Engineer: The target is an HNH endonuclease signature motif containing protein from Lentzea aerocolonigenes.

Target sequence: MVSLSRNTLTDFRIDTRSGFTTPCHVFLGGLNGPGYGQLSRPVEGTRLVHLAAWRVTNGPVPTSFELDHACRVRVCRNVEHLSVVTSAENTRRRVIDHSRRRKPQFVHTGRLELGGTCQSGRHVIGPQDIARRRCLACYNEACAVSRVRFHQQSLAAQRGDWVTFRRLATNRRPVPAVEFAQPAV

Starting minibinder sequence: YDEDGEEIPESWIDAFVPWYEQGKRDGTLTYTDPEGEIIPFKNMTEDQQYAVFYDFIAEMRRRANQ

Predicted starting complex, target first:
Amino acid sequence: MVSLSRNTLTDFRIDTRSGFTTPCHVFLGGLNGPGYGQLSRPVEGTRLVHLAAWRVTNGPVPTSFELDHACRVRVCRNVEHLSVVTSAENTRRRVIDHSRRRKPQFVHTGRLELGGTCQSGRHVIGPQDIARRRCLACYNEACAVSRVRFHQQSLAAQRGDWVTFRRLATNRRPVPAVEFAQPAV
Amino acid sequence: YDEDGEEIPESWIDAFVPWYEQGKRDGTLTYTDPEGEIIPFKNMTEDQQYAVFYDFIAEMRRRANQ
């Protein structure tokens, strides 16, 4: 019999094998696209599990502050693993981390010529690509792959597969979005 | 590093953060997708939020190069 407690704030497992210094509280319910735990109904004005858990325990997050997972497990709802950080600091950390993880496999996107071919060989460079200094079609494909990877990482955490979780945490490059990319060169 | 593999000066990140946070606060922060749709911050995906950053960096680099 499936419990009706699924997708509620109490539907979590305490997991001592996640690799953090104290156990993660791994939410077992539904996920949003980026792999955060999502309630079927709002609790404390949010469907985000970690924010709801925080608000129930500690009250509202102050204006201009956000929650960050110290354990890096997006489905963790252990409020002791959540840090209140300024929105500005969170934004700074996010863009630094993201830009450092994008390694030079996309280095040729900066050689955009109107009417030319992108690095993948599959797209013709238009004015919007020039204005944005990237092949927007390749960028959109890579973003879709990244979202799938984060979602799969959270699914691994939910089943307790920390080996797969850590393997998926390595952001070496976008994959299968380039299965159409034969080296055109 | 930016999308071209060039270093992003820390001073440009320092300029980006207050600009981005102000735009979030006053509702002026938008992302224009490749099809021309204007997306306000409250409707941006996480990937679109990063795209705003890289668009900002591209503009800073264009200004530096004239």

Analyst: Every structure and effect described here is a computer prediction rather than a measurement.

Engineer: With the starting binder as the reference, what comes of D to E at position 4 and E to Q at position 21?

Analyst: The pair underperforms badly in silico. In the reference, the binder's loop residue D4 forms a salt bridge with target R133, while E21, in its first helix, hydrogen bonds to target S87 and T91. The variant has no reliable docked structure. Lengthening one acid or neutralizing the other could be responsible.

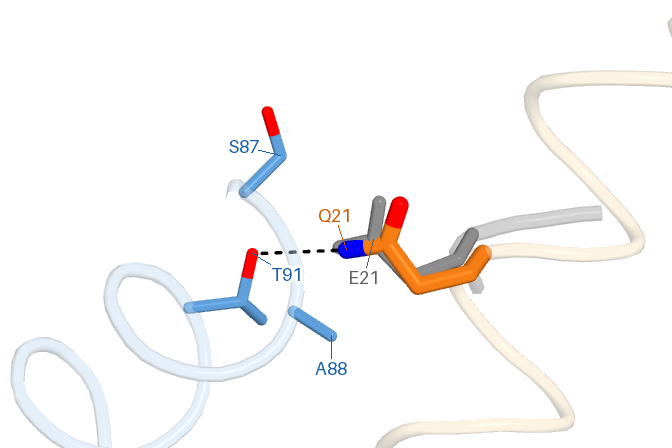
E to Q at position 21 beside target S87, A88 and T91, with the old side chain gray, the new one orange and target residues blue. Dashes in these pictures mark polar contacts in a single prediction; the text follows the consensus of the predictions, so the two can differ.

Engineer: What about Y to G at position 20?

Analyst: Predicted binding is much weaker. The binder's Y20 rests against target T91, and without it the model cannot place the binder with confidence. Glycine removes the ring and may also loosen the first helix.

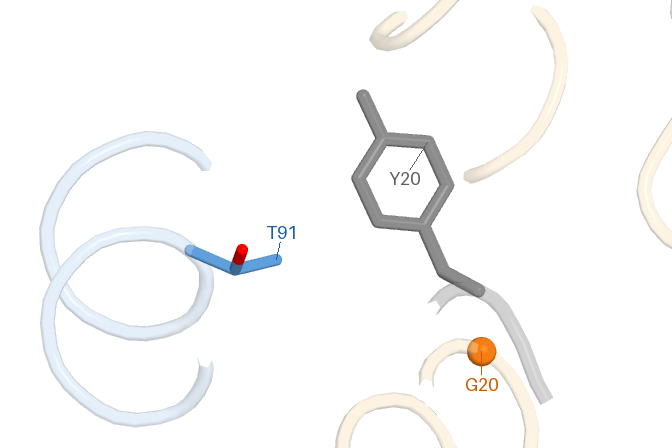
Y to G at position 20, near target T91.

Engineer: And E to W at position 3?

Analyst: This outperforms the reference by a wide margin in silico. The binder's E3, in the N-terminal loop, makes a salt bridge with target R134. Tryptophan gives that up but lies against target V107, R134 and Y139, suggesting that a broad ring suits this patch. Binder Y50 and Y54 also gain contacts with target V95 and Y139, respectively. This becomes the reference.

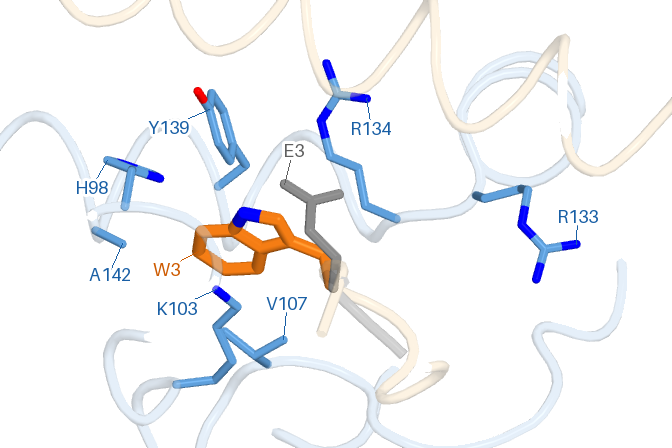
E to W at position 3, among target residues including V107, R134 and Y139.

Engineer: How do E to A at position 6 and Y to K at position 54 fare?

Analyst: They make predicted binding far weaker, with no dependable placement. The binder's loop residue E6 pairs with target R133. Its Y54, in the second helix, hydrogen bonds to target H98 and the S99 backbone and touches Y139. The trial removes an acid and puts a positive charge near an arginine-rich surface, and either could hurt.

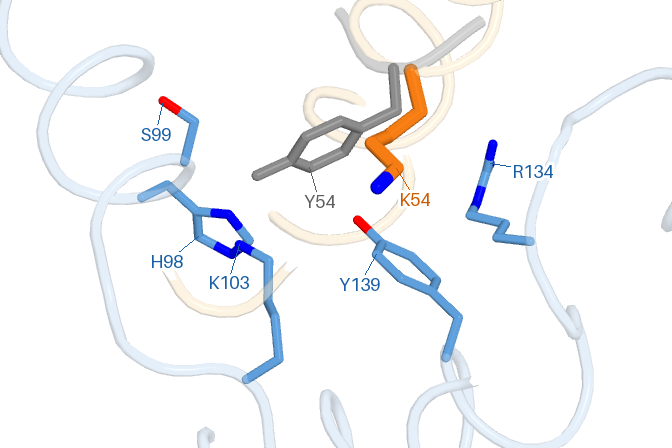
Y to K at position 54, overlaid on the reference pose near target H98, S99 and Y139.

Engineer: What does Y to L at position 20 do?

Analyst: It underperforms heavily in silico, and the docking is again uncertain. Leucine is hydrophobic and favors helices, so those properties alone seem unable to replace the flat ring against target T91.

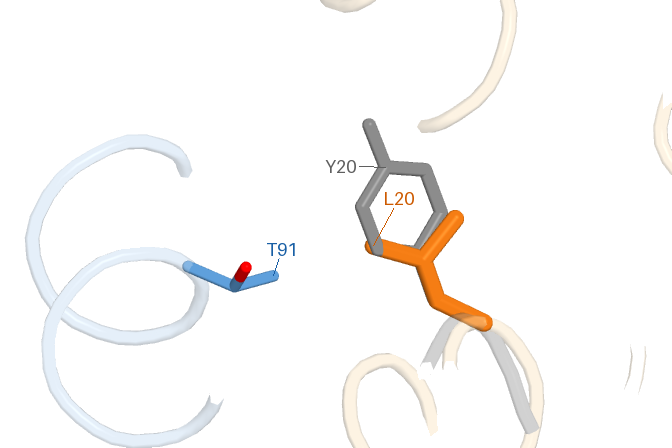
Y to L at position 20, overlaid on the reference pose near target T91.

Engineer: Take E to D at position 10 with Y to F at position 20.

Analyst: Predicted binding is stronger. In the binder's first helix, E10 only grazes target R92, and D10 has no consistent target contact. F20 keeps the packing against T91, so the tyrosine hydroxyl appears dispensable. The contacts don't explain the gain, and neither substitution can take sole credit. Both join W3 in the new reference.

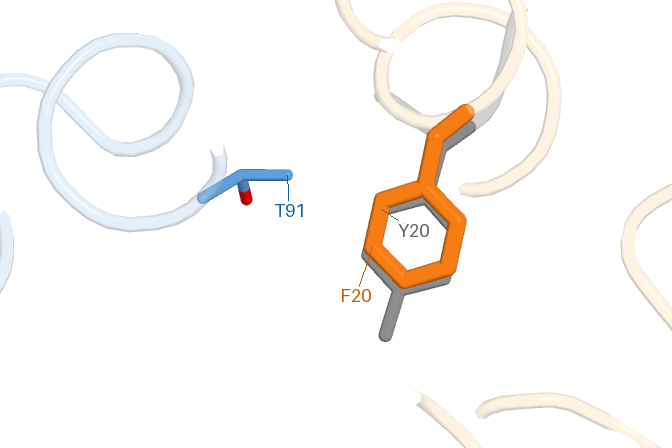
Y to F at position 20, beside target T91.

Engineer: What happens with W to E at position 3 and W to A at position 12?

Analyst: The variant performs about level with the reference in silico. The binder's position 3 leaves target R134 and Y139, instead forming a salt bridge with R133 and a backbone hydrogen bond with G110. Position 12, in the first helix, has no lasting target contact either way. The new loop contacts may offset the lost packing, but the reference stays.

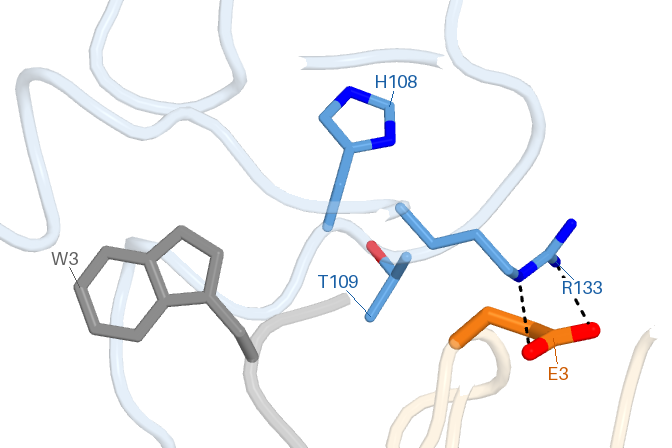
W to E at position 3 near target H108, T109 and R133, with the old binder overlaid on the new pose.

Engineer: And W to E at position 3 alone?

Analyst: Here predicted binding is much weaker. The binder's E3 bridges to target R134 and touches R102, but no longer meets Y139. Binder Y31 also loses its hydrogen bond to target R132. In this background, the salt bridge seems a poor trade for the ring.

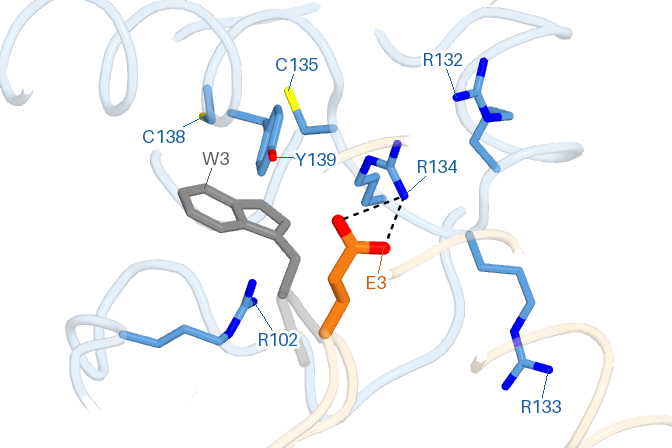
W to E at position 3, with target residues including R102, R134 and Y139.

Engineer: Suppose W to E at position 3 comes with R to A at position 25.

Analyst: That falls far short of the reference in silico. The binder's E3 holds only a salt bridge to target R134, and position 25, in the first helix, makes no regular target contact before or after. Losing tryptophan could account for the drop by itself.

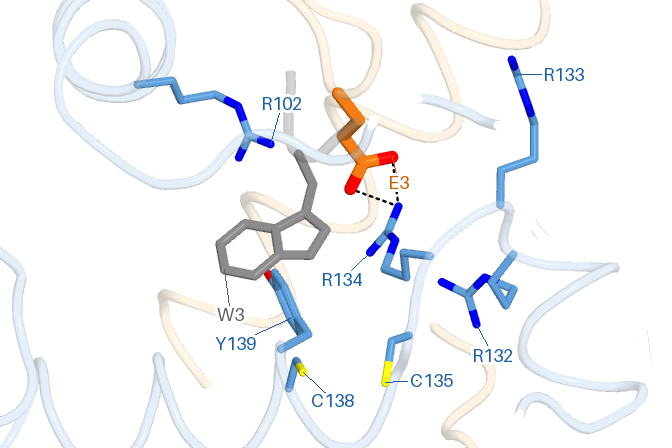
W to E at position 3, near target R133, R134 and Y139.

Engineer: How about D to E at position 55?

Analyst: Predicted binding weakens sharply. From the binder's second helix, D55 bridges both target R132 and R134. Glutamate keeps only R132, and the binder shifts position. The charge is unchanged, so the shorter reach probably matters.

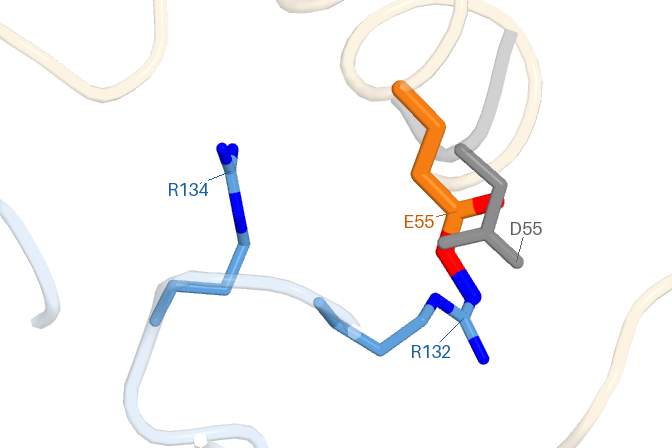
D to E at position 55, beside target R132 and R134.

Engineer: What does W to A at position 12 do on its own?

Analyst: It underperforms by a lot in silico. Neither side chain consistently touches the target, yet binder D4 and A58 lose their contacts with target R133. W12 may support the binder's fold, though that leaves unexplained why two individually damaging tryptophan substitutions are tolerated together.

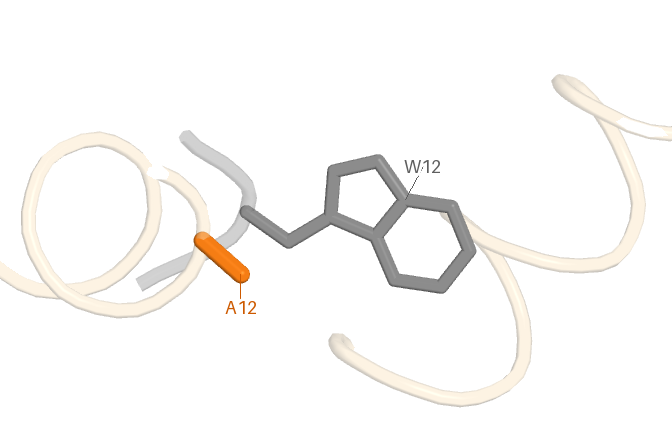
W to A at position 12, with no target residue close enough to draw.

Engineer: And W to E at position 3 with K to A at position 42?

Analyst: Predicted binding is far weaker. The binder's E3 touches target Y139 and bridges to R134, but the binder moves and its D4 loses target R133. Loop position 42 has no stable target contact as either residue, and its own effect is not isolated.

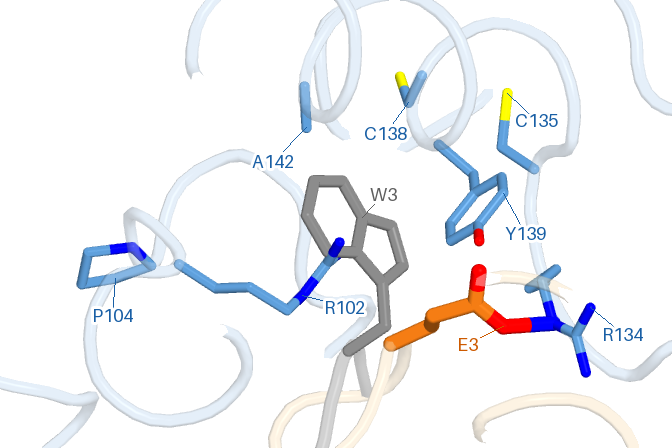
W to E at position 3, amid target residues including R134, Y139 and A142.

Engineer: What follows from Q to L at position 49 and Y to L at position 54?

Analyst: The variant greatly underperforms in silico, with no trustworthy docking. In the binder's second helix, Q49 hydrogen bonds to target R94, while Y54 bonds to H98 and nestles against S99, R134 and Y139. Leucine side chains can make neither bond, though the blame cannot be divided.

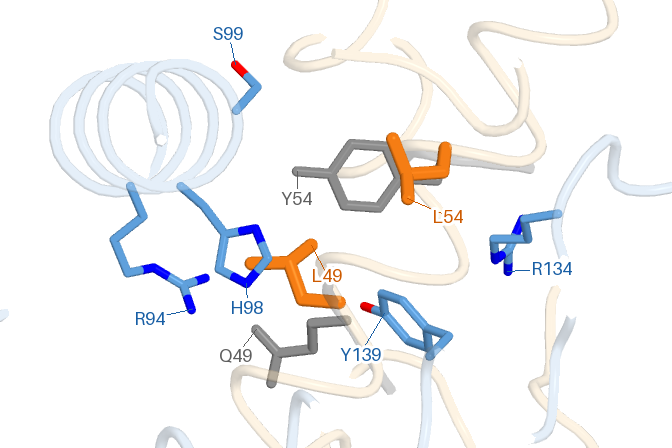
Q to L at position 49 and Y to L at position 54, overlaid on the reference pose near target R94, H98 and Y139.

Engineer: What about T to L at position 32?

Analyst: Much weaker binding is predicted. T32, in a binder strand, makes a backbone hydrogen bond with target R132. Leucine only brushes target Q128 and R132, and the neighboring binder Y31 loses its bond to R132 too. Threonine favors strands and may keep this segment aligned.

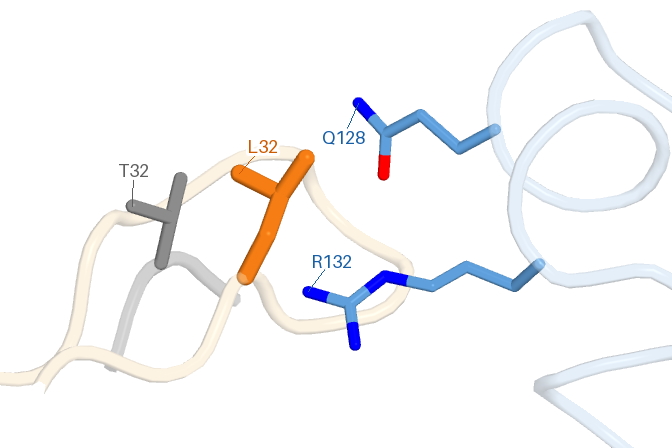
T to L at position 32, near target Q128 and R132.

Engineer: And R to E at position 62?

Analyst: It underperforms severely in silico. Late in the binder's second helix, R62 hydrogen bonds to the backbone of target A131, a contact glutamate loses. Arginine probably donates to the carbonyl oxygen, which glutamate cannot do, however attractive an acid looks near so many arginines.

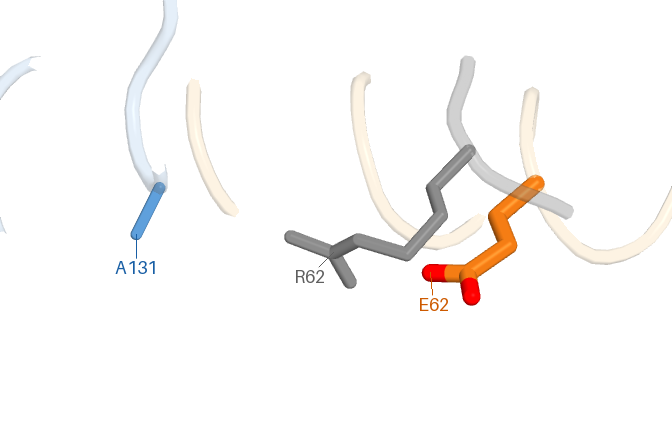
R to E at position 62, beside target A131.

Engineer: How do A to K at position 58 and R to L at position 61 compare with the reference?

Analyst: Their predicted binding is far weaker. In the binder's second helix, A58 fits against target R132 and R133, and R61 leans on R133 despite their like charges. K58 brings a positive charge near target R134, L61 loses contact, and the binder shifts. Crowding, repulsion or lost packing could each contribute.

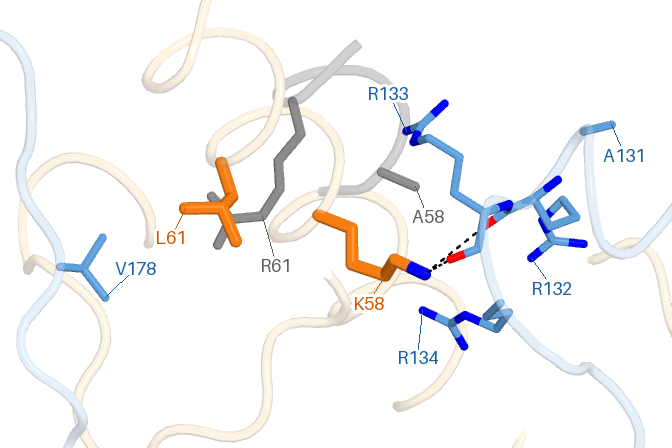
A to K at position 58 and R to L at position 61, near target R132, R133 and R134.

Engineer: Which design comes out best overall?

Analyst: The one carrying W3, D10 and F20, which far outperforms the starting binder in silico and has a confidently modelled interface.

Its sequence: YDWDGEEIPDSWIDAFVPWFEQGKRDGTLTYTDPEGEIIPFKNMTEDQQYAVFYDFIAEMRRRANQ

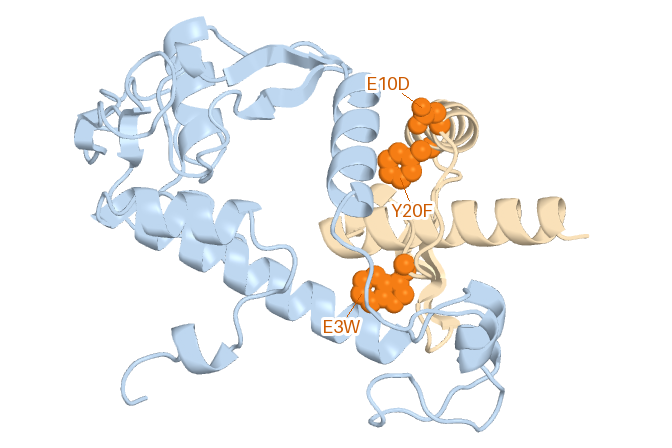
The final complex, with the target pale blue, the binder pale orange and side chains that differ from the start as orange spheres.

Engineer: So what does this target want from a binder?

Analyst: The predictions favor aromatic rings supported by well-placed acids. On the binder, that means tryptophan at position 3 against target R134 and Y139, an aromatic at 20 against T91, and a short aspartate at 55 between R132 and R134. They also favor keeping binder T32 and R62 for their hydrogen bonds, and W12 despite its distance from the target.

Binder D4, E6, E21, Q49, Y54, a small A58 and R61 look worth keeping too, though they change only in pairs. The predictions argue against stripping the rings, lengthening D55, or adding acids simply because the target is rich in arginine.